# Reading a Nanobody Interface on a DUF971 Domain

A phenylalanine stands on an exposed strand of this target, its ring open to whatever comes near. Around it lie a small alanine, a leucine and several charged residues, so a binder has both greasy surface and charge to work with. The target is a DUF971 domain-containing protein from Burkholderiaceae, and the binder is a nanobody.

Structures and outcomes alike are computed by a prediction model, not measured, and real binding may differ.

Target sequence: MKSPRSIEFNADALTLHWNGEPAQQISAHALRMQCPCAECRRLRLRGATPVVPRDIAVLEIRSAGYGMQLVFSDNHARGIFPWAYVAALSGFALSSM

Starting nanobody: QVQLVETGGGLVQAGGSLRLSCVASGGTSSIAFMGWFRQAPGKERDFVAGIFISKGNTYYQDSVKGRFTISRDNAKNTVYLQMNSLKPEDTAVYYCKAMYSRLPDLGGEFGVWGRGTLVTVSS

Modelled complex:
Amino acid sequence: MKSPRSIEFNADALTLHWNGEPAQQISAHALRMQCPCAECRRLRLRGATPVVPRDIAVLEIRSAGYGMQLVFSDNHARGIFPWAYVAALSGFALSSM
Amino acid sequence: QVQLVETGGGLVQAGGSLRLSCVASGGTSSIAFMGWFRQAPGKERDFVAGIFISKGNTYYQDSVKGRFTISRDNAKNTVYLQMNSLKPEDTAVYYCKAMYSRLPDLGGEFGVWGRGTLVTVSS
């Protein structure tokens, strides 16, 4: 399972740096909407969506080895994002692909 | 590596105030975010308040909005938590956390925790 070589973050987004790939930027809002925890996954399977504040931010990133656990500013911290899952979440940063 | 030291905890009556300080040392220019978390007995560690260093955006848990204020000294190495109108349910160990703007290789830590400072609010 490939993991990123580094992560940068600020109030708005994470930027993941993969080996041999363009950088991947994912907004905090997109990450929160796509949280893979059991509760969020059940909501999506039932056609529901979580209510996510417009100014949602990632406040903490915790290592889980196979991925990262994200702590969000709405106190949602249950999701561990596996690296393969994260790699699939968004399109490329396409300027030079 | 950044090191964090919390001070200002103690025992206070309900309705009282405390001011917590978190002093950062050691390579602090790499810090993107500093915040306070708390852990009451038998509970998970919860976010309380935080500040992003670059733009100064602040975030607060709903239960503390209007009572707690996070601020940063112009010297840039100290973050304060002013806690007013304290309630017994605010009793917890309060931890400072610093998150780096660039996280090291995934075998390492993504940030640094302080040792914690105990706040006890008596009724």

Residues are numbered sequentially along each chain, not by an antibody scheme. The exposed phenylalanine is the target's F9. In the starting design, the binder's F52, in CDR2, covers target F9, N10, A11, A57 and L59. Beside it, binder Y59 hydrogen-bonds to the backbone of target D55, and binder K55 forms a salt bridge with target D12. In CDR3, binder S101 and L103 pair backbone to backbone with target F9 and I7. Binder L106 sits among target P4, I7 and W83, while binder K97 forms a salt bridge with target E60.

Each step below replaces three binder residues in the reference, the best design so far. The starting design is the first reference.

## 1. F52L, Y59F and G108S

F52L trades the CDR2 ring over target F9 for a smaller, non-aromatic side chain. Y59F removes the hydroxyl from a residue that bonds to the backbone of target D55 and lies against A57, L59 and S73. G108S changes a CDR3 glycine with no lasting target contact. With F52L, Y59F and G108S, is binding to the target tightened or loosened?

Loosened, by the look of it, and the predicted drop is large. The reference stays. The new side chains cannot be placed reliably, so there are no new contacts to compare. One likely factor is that F59 has no hydroxyl with which to keep the bond to D55.

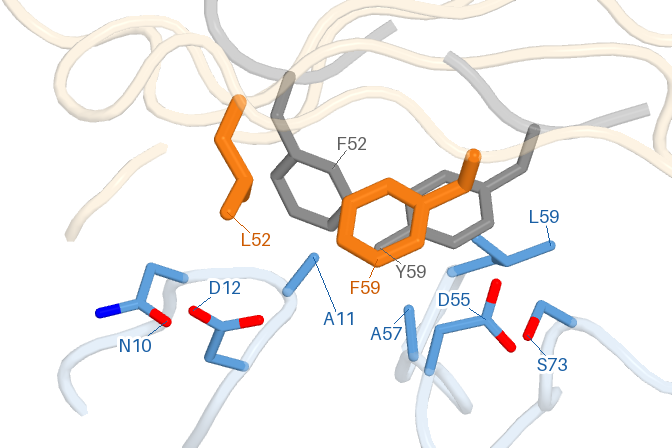
Close-up of F52L and Y59F with target residues N10, A11, D12, D55, A57, L59 and S73; the old side chains are gray, the new ones orange and the target's residues blue. Only one of the repeated predictions is pictured each time, with dashes for its possible hydrogen bonds; the discussion ignores those that don't recur across predictions.

## 2. F52H, Y100W and D105W

F52H puts a smaller, more polar ring where F52 covers target F9, N10, A11, A57 and L59. The other two replacements are in CDR3: Y100 lightly grazes target F9, and D105 comes near target R5. Give a verdict on F52H, Y100W and D105W: tighter, looser, or same binding?

Looser, and by a wide margin in the prediction, so the reference is unchanged. Again the modelled positions are too uncertain to read contacts from. Histidine's greater polarity may suit this largely nonpolar patch poorly, but the two tryptophans could share the blame.

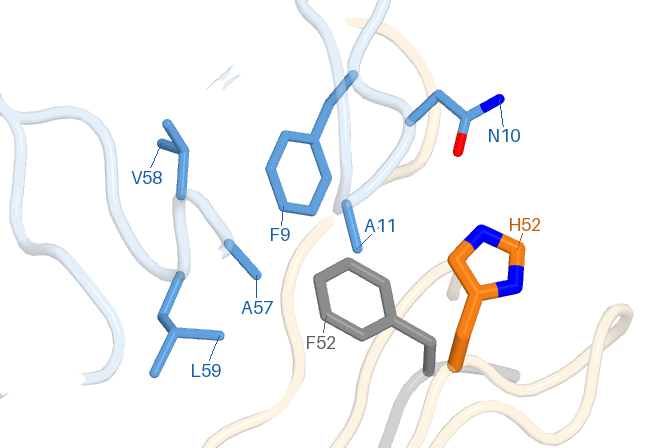
Close-up of F52H with target residues F9, N10, A11, A57, V58 and L59.

## 3. K97R, Y100F and R102Q

All three replacements are in CDR3. K97 forms a salt bridge with target E60, and Y100 skims target F9. R102 hydrogen-bonds to target S6 and lies along E8, but its positive charge is also close to that of target R5. Is the binding of the binder to the target lower or higher after K97R, Y100F and R102Q?

Neither; it is predicted to be essentially the same, and the reference stays. R97 keeps the salt bridge with E60, as expected when one positive side chain replaces another. F100 still only skims F9, while Q102 now hydrogen-bonds to E8 instead of S6.

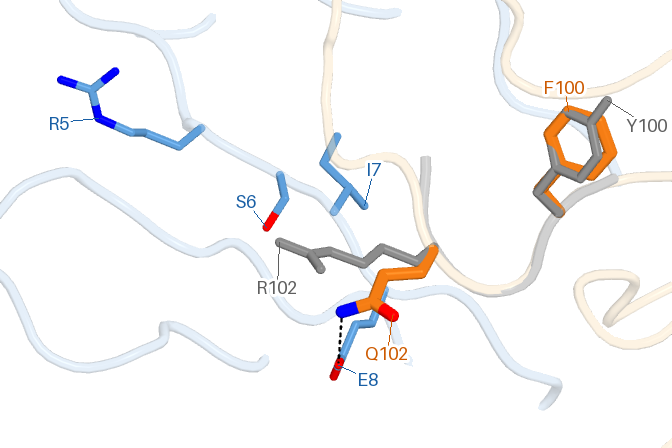
Close-up of R102Q and Y100F with target residues R5, S6, I7 and E8.

## 4. A32V, F52I and Y59N

A32, in CDR1, rests on target F9. F52 covers F9 and its neighbors, and Y59 holds the backbone of target D55 while touching A57, L59 and S73. The replacements enlarge the first side chain and shrink the other two. Does the set A32V, F52I and Y59N improve binding, or is it a liability?

It's a liability, with a large predicted loss, and the reference is kept. No dependable contacts can be read for the new residues. Isoleucine is nonpolar but has no aromatic ring, which may leave target F9 less well covered. The three effects cannot be separated.

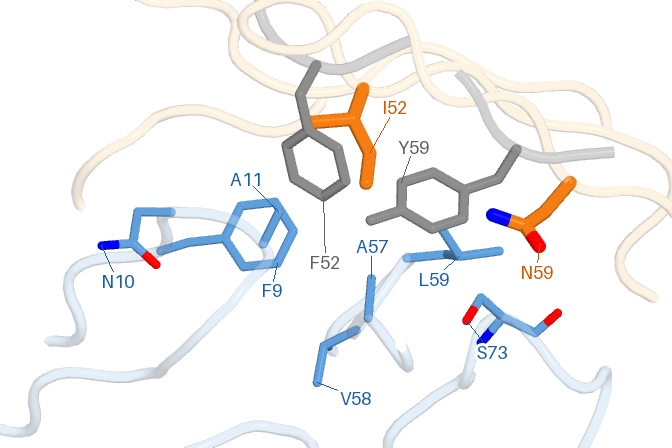
Close-up of F52I and Y59N with target residues F9, N10, A11, A57, V58, L59 and S73.

## 5. F33L, S101A and P104D

F33, in CDR1, lies against target L59. S101, in CDR3, pairs with target F9 through its backbone, and P104 has no lasting target contact. With F33L, S101A and P104D, is binding to the target tightened or loosened?

Tightened, by the look of it: the prediction is plainly better, and this design becomes the reference. L33 now reaches target F9 as well as L59, and A101 keeps the backbone pairing. D104 comes near target R5 and S6, where its negative charge may be welcome beside the arginine. L103 gives up its side-chain contact with target I7. The gain belongs to the set, not to any one replacement.

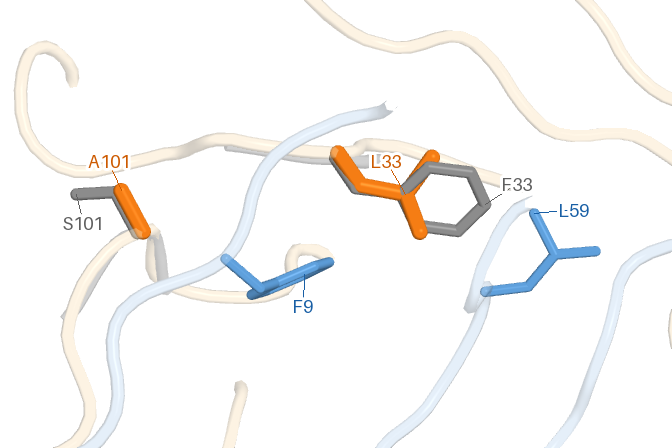
Close-up of S101A and F33L with target residues F9 and L59.

## 6. N57Y, L103S and D104Y

N57, in CDR2, just meets target A11. L103 pairs with the backbone of target I7 and leans on I61, and the newly acquired D104 sits near target R5 and S6. Give a verdict on N57Y, L103S and D104Y: tighter, looser, or same binding?

Same, according to the prediction, so the reference stands. Y57 lies more fully on A11, Y104 settles on S6, and R102 picks up target H17. S103 keeps the backbone pairing but loses I61, as its small polar side chain would suggest. These gains and losses may offset one another.

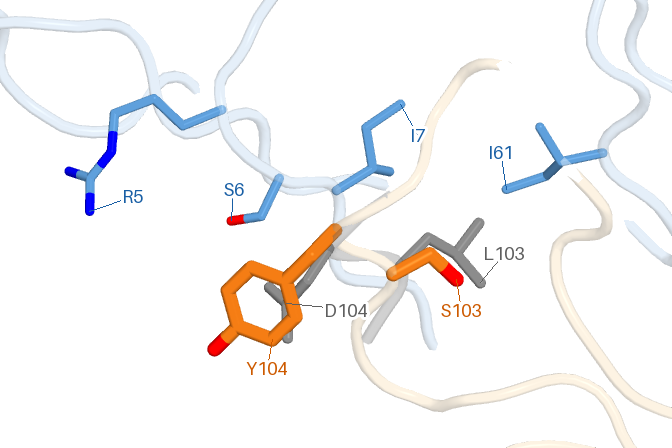
Close-up of L103S and D104Y with target residues R5, S6, I7 and I61.

## 7. A32Y, L33N and L106F

A32 touches target F9, and L33 touches both F9 and L59. L106, in CDR3, fills the space by target P4, I7 and W83, and its backbone bonds to S63. Is the binding of the binder to the target lower or higher after A32Y, L33N and L106F?

Lower, by a large predicted amount, and the reference is unchanged. The new residues make plenty of contacts: Y32 reaches F9, N10 and the backbone of N10 and V58, N33 bonds to the backbone of L59, and F106 adds S3 and S6. Yet F52 loses F9, N10 and A11. The bulky Y32 may be crowding it out, since both now compete for F9 and N10.

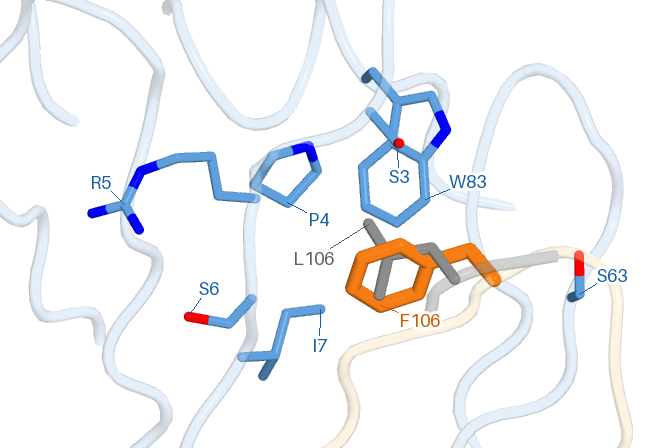
Close-up of L106F with target residues S3, P4, R5, S6, I7, S63 and W83.

## 8. Y100M, L103W and F110W

Y100 brushes target F9. L103 pairs with the backbone of I7 and rests on I61, which F110, near the end of CDR3, also touches. Does the set Y100M, L103W and F110W improve binding, or is it a liability?

Neither; it's predicted to be neutral, and the reference stays. W103 keeps its backbone pairing and spreads over I7, I61 and S63, while W110 covers F9, E60 and I61. M100 still only brushes F9. The larger rings explain the wider contact, but that contact brings no computed benefit.

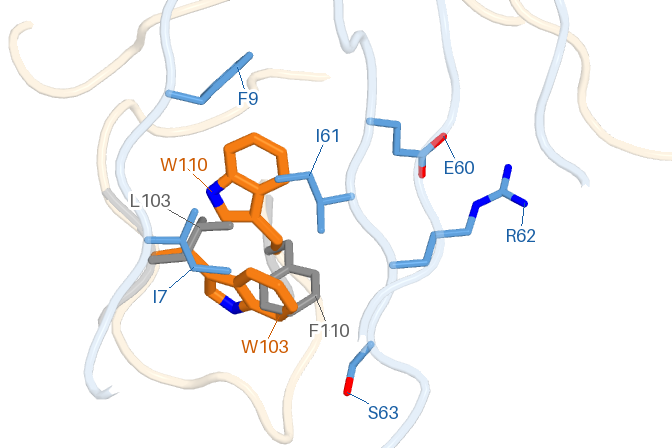
Close-up of L103W and F110W with target residues I7, F9, E60, I61, R62 and S63.

## 9. A32I, F52L and R102W

A32 rests on target F9, and F52 covers F9, N10, A11 and A57. R102 now forms a salt bridge with target E8 and a hydrogen bond with S6. With A32I, F52L and R102W, is binding to the target tightened or loosened?

Loosened, by the look of it, with a large predicted loss; the reference remains. I32 adds N10 to its contact with F9, but L52 keeps only A11, and Y59 loses its bond to D55. W102 still lies on E8 but, being uncharged, cannot form the salt bridge. That lost charge and the smaller residue at 52 are both plausible causes.

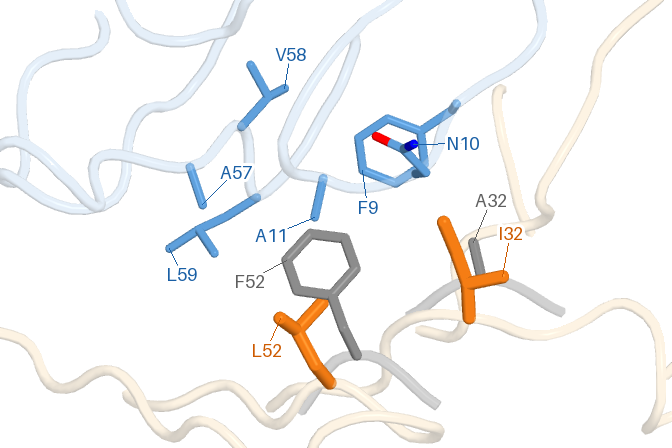
Close-up of F52L and A32I with target residues F9, N10, A11, A57, V58 and L59.

## 10. Y100F, A101S and D104P

Y100 grazes target F9, A101 pairs with F9 through its backbone, and D104 lies near target R5 and S6. The last two replacements restore the starting residues. Give a verdict on Y100F, A101S and D104P: tighter, looser, or same binding?

Looser, in a plain predicted decline, and the reference is kept. The listed contacts hardly change: S101 keeps its pairing, and F100 and P104 stay near the same neighbors. They therefore don't explain the result. Loss of the negative charge near R5 is one possibility.

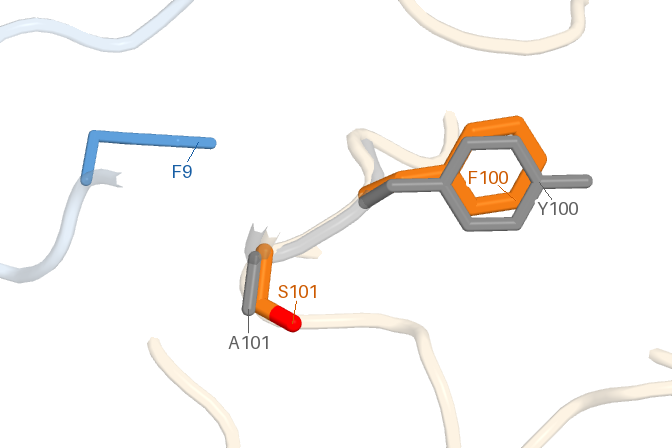
Close-up of A101S and Y100F with target residue F9.

## 11. F52V, D104N and F110T

F52 spans target F9, N10, A11 and A57. D104 is near R5 and S6, and F110 lies on I61. Is the binding of the binder to the target lower or higher after F52V, D104N and F110T?

Lower, plainly so in the prediction, and the reference does not move. V52 retains only light contact with N10 and A11, and Y59 no longer bonds to D55. N104 stays in place without its charge, while T110 touches I61 and gains a bond to its backbone. Valine is probably too small to span the patch that F52 covers.

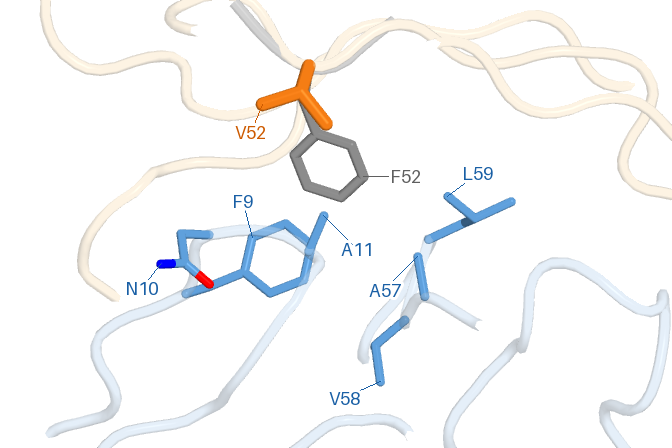
Close-up of F52V with target residues F9, N10, A11, A57, V58 and L59.

## 12. L103V, L106V and G107D

L103 pairs with the backbone of target I7 and touches I61. L106 sits by P4, I7 and W83, with a backbone bond to S63, and G107 has no lasting target contact. Does the set L103V, L106V and G107D improve binding, or is it a liability?

It improves binding, by a plain predicted margin, and this design becomes the reference. V103 keeps the pairing but gives up I61. V106 keeps its neighbors and its backbone bond while adding S6, and D107 comes near S63 and G65. The smaller, still nonpolar V106 may fit its site well, though the contacts don't show which replacement matters most.

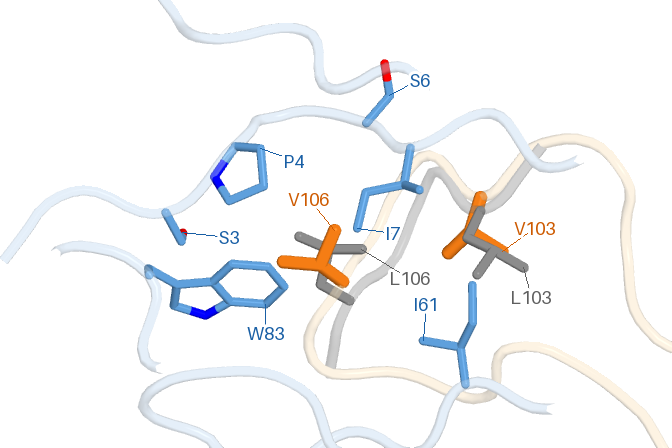
Close-up of L106V and L103V with target residues S3, P4, S6, I7, I61 and W83.

## 13. K55R, M99E and E109D

K55, in CDR2, forms a salt bridge with target D12. M99, in CDR3, lies on F9, E60 and I61, while E109 has no lasting target contact. With K55R, M99E and E109D, is binding to the target tightened or loosened?

Seemingly neither; the prediction is about level, and the reference stays. R55 keeps the salt bridge, as its positive charge allows. E99 still meets F9 and E60 but loses I61 and places like charge beside E60. Any cost from that is not visible in the combined result.

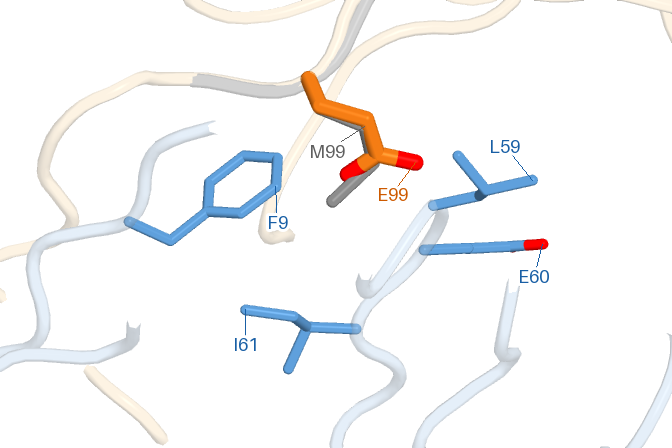
Close-up of M99E with target residues F9, L59, E60 and I61.

## 14. F52R, Y100N and R102G

F52 covers F9, N10, A11, A57 and L59. Y100 skims F9, and R102 holds E8 by a salt bridge and S6 by a hydrogen bond. Give a verdict on F52R, Y100N and R102G: tighter, looser, or same binding?

Looser, with a large predicted loss, so the reference is unchanged. R52 gains a salt bridge with D12 and bonds to the backbone of D55 and I56, but leaves the nonpolar patch. A32 and L33 also lose F9, and G102 has no side chain to hold E8. New polar contacts apparently don't repay the lost nonpolar cover and charge pairing.

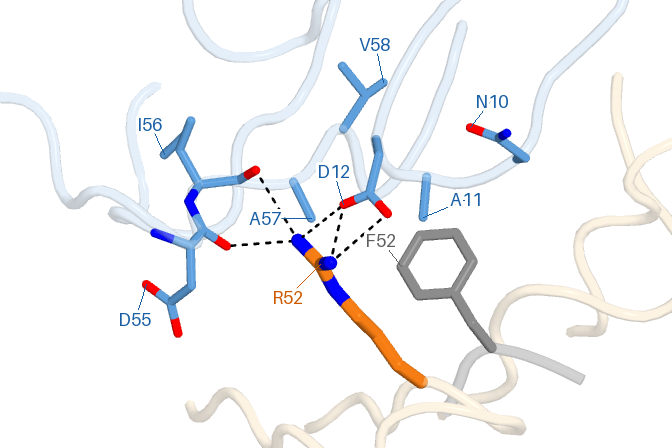
Close-up of F52R with target residues N10, A11, D12, D55, I56, A57 and V58.

## 15. Y59R, R102S and F110I

Y59 bonds to the backbone of D55 and touches A57, L59 and S73. R102 pairs with E8 and S6, and F110 covers I7, I61 and S63. Is the binding of the binder to the target lower or higher after Y59R, R102S and F110I?

Lower, a plain predicted loss, and the reference is kept. R59 keeps the D55 bond but drops L59. S102 only grazes I7 and E8, I110 keeps just I61, and K55 loses its salt bridge with D12. F47 and V106 gain small contacts elsewhere. The missing positive charge opposite E8 is a likely contributor.

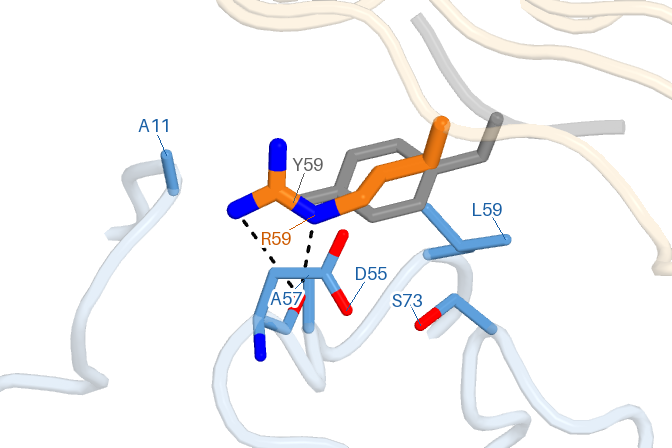
Close-up of Y59R with target residues A11, D55, A57, L59 and S73.

## 16. A32S, L33F and F110L

A32 rests on F9, L33 touches F9 and L59, and F110 covers I7, I61 and S63. L33F restores the starting residue. Does the set A32S, L33F and F110L improve binding, or is it a liability?

It's a liability, with a plain predicted loss, and the reference stands. S32 gains a bond to the backbone of F9, but F33 no longer touches that residue. L110 shifts to I61 and R62, and V106 gains S3. Leucine's smaller, non-aromatic side chain may cover less at 110, though the other changes also count.

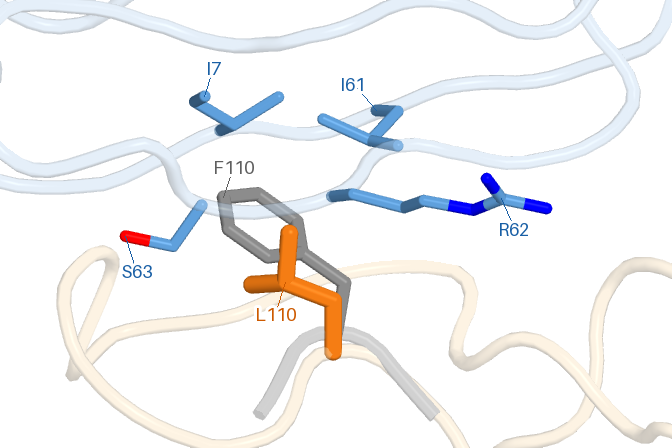
Close-up of F110L with target residues I7, I61, R62 and S63.

## 17. F52L, D105W and F110A

F52 covers the patch around F9, D105 passes near R5, and F110 lies over I7, I61 and S63. With F52L, D105W and F110A, is binding to the target tightened or loosened?

Loosened, by the look of it, with a large predicted loss; the reference is unchanged. W105 spreads over S3, I7, I61, S63 and W83 and pairs with the backbone of R5. But L52 keeps only A11, A110 only I61, and Y59 loses D55. The two smaller side chains probably give up cover that one large ring doesn't replace.

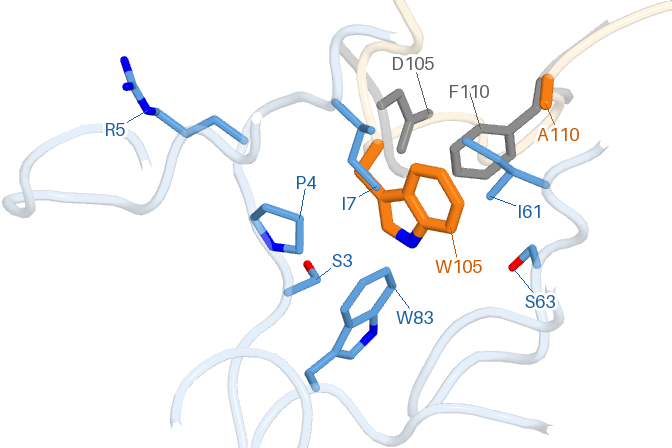
Close-up of D105W and F110A with target residues S3, P4, R5, I7, I61, S63 and W83.

## The best design and what this target wants

The best design is the one from step 12. It carries F33L, S101A, L103V, P104D, L106V and G107D, and is predicted to bind far better than the start, with moderate confidence in its interface.

Final nanobody: QVQLVETGGGLVQAGGSLRLSCVASGGTSSIALMGWFRQAPGKERDFVAGIFISKGNTYYQDSVKGRFTISRDNAKNTVYLQMNSLKPEDTAVYYCKAMYARVDDVDGEFGVWGRGTLVTVSS

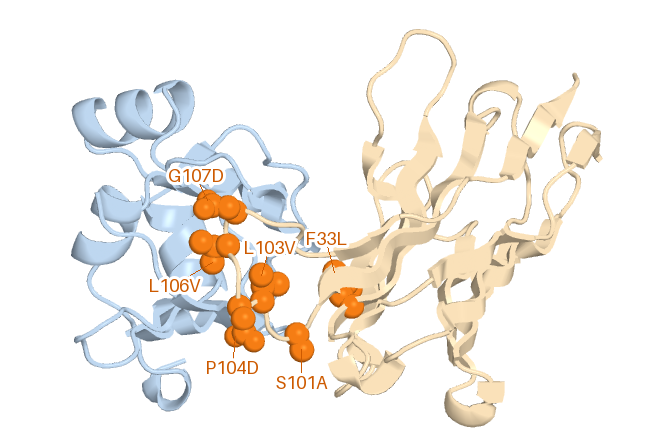
The whole final complex, with the target pale blue, the binder pale orange and the side chains that differ from the start shown as orange spheres.

The predictions favor a large aromatic residue at binder 52, over target F9, N10, A11, A57 and L59. Leucine, isoleucine, valine, histidine and arginine all appear in losing sets, though never alone. Next to it, they favor keeping Y59 for its bond to D55, a small A32, and L33 to touch both F9 and L59.

In CDR3, they favor backbone pairing at 101 and 103 with the target strand, and a compact nonpolar residue at 106. A positive residue at 102 suits E8 once that salt bridge has formed, and D104 may help near R5. Positive charge at 55 and 97 suits D12 and E60; lysine and arginine both serve. At 110 an aromatic residue looks safest: tryptophan is neutral in its set, while smaller residues appear only in losing ones.

What to avoid is shrinking or charging position 52, crowding it from position 32, or removing the charge at 102. Nor should added contact be mistaken for added affinity: several broad new contacts here bring no predicted gain.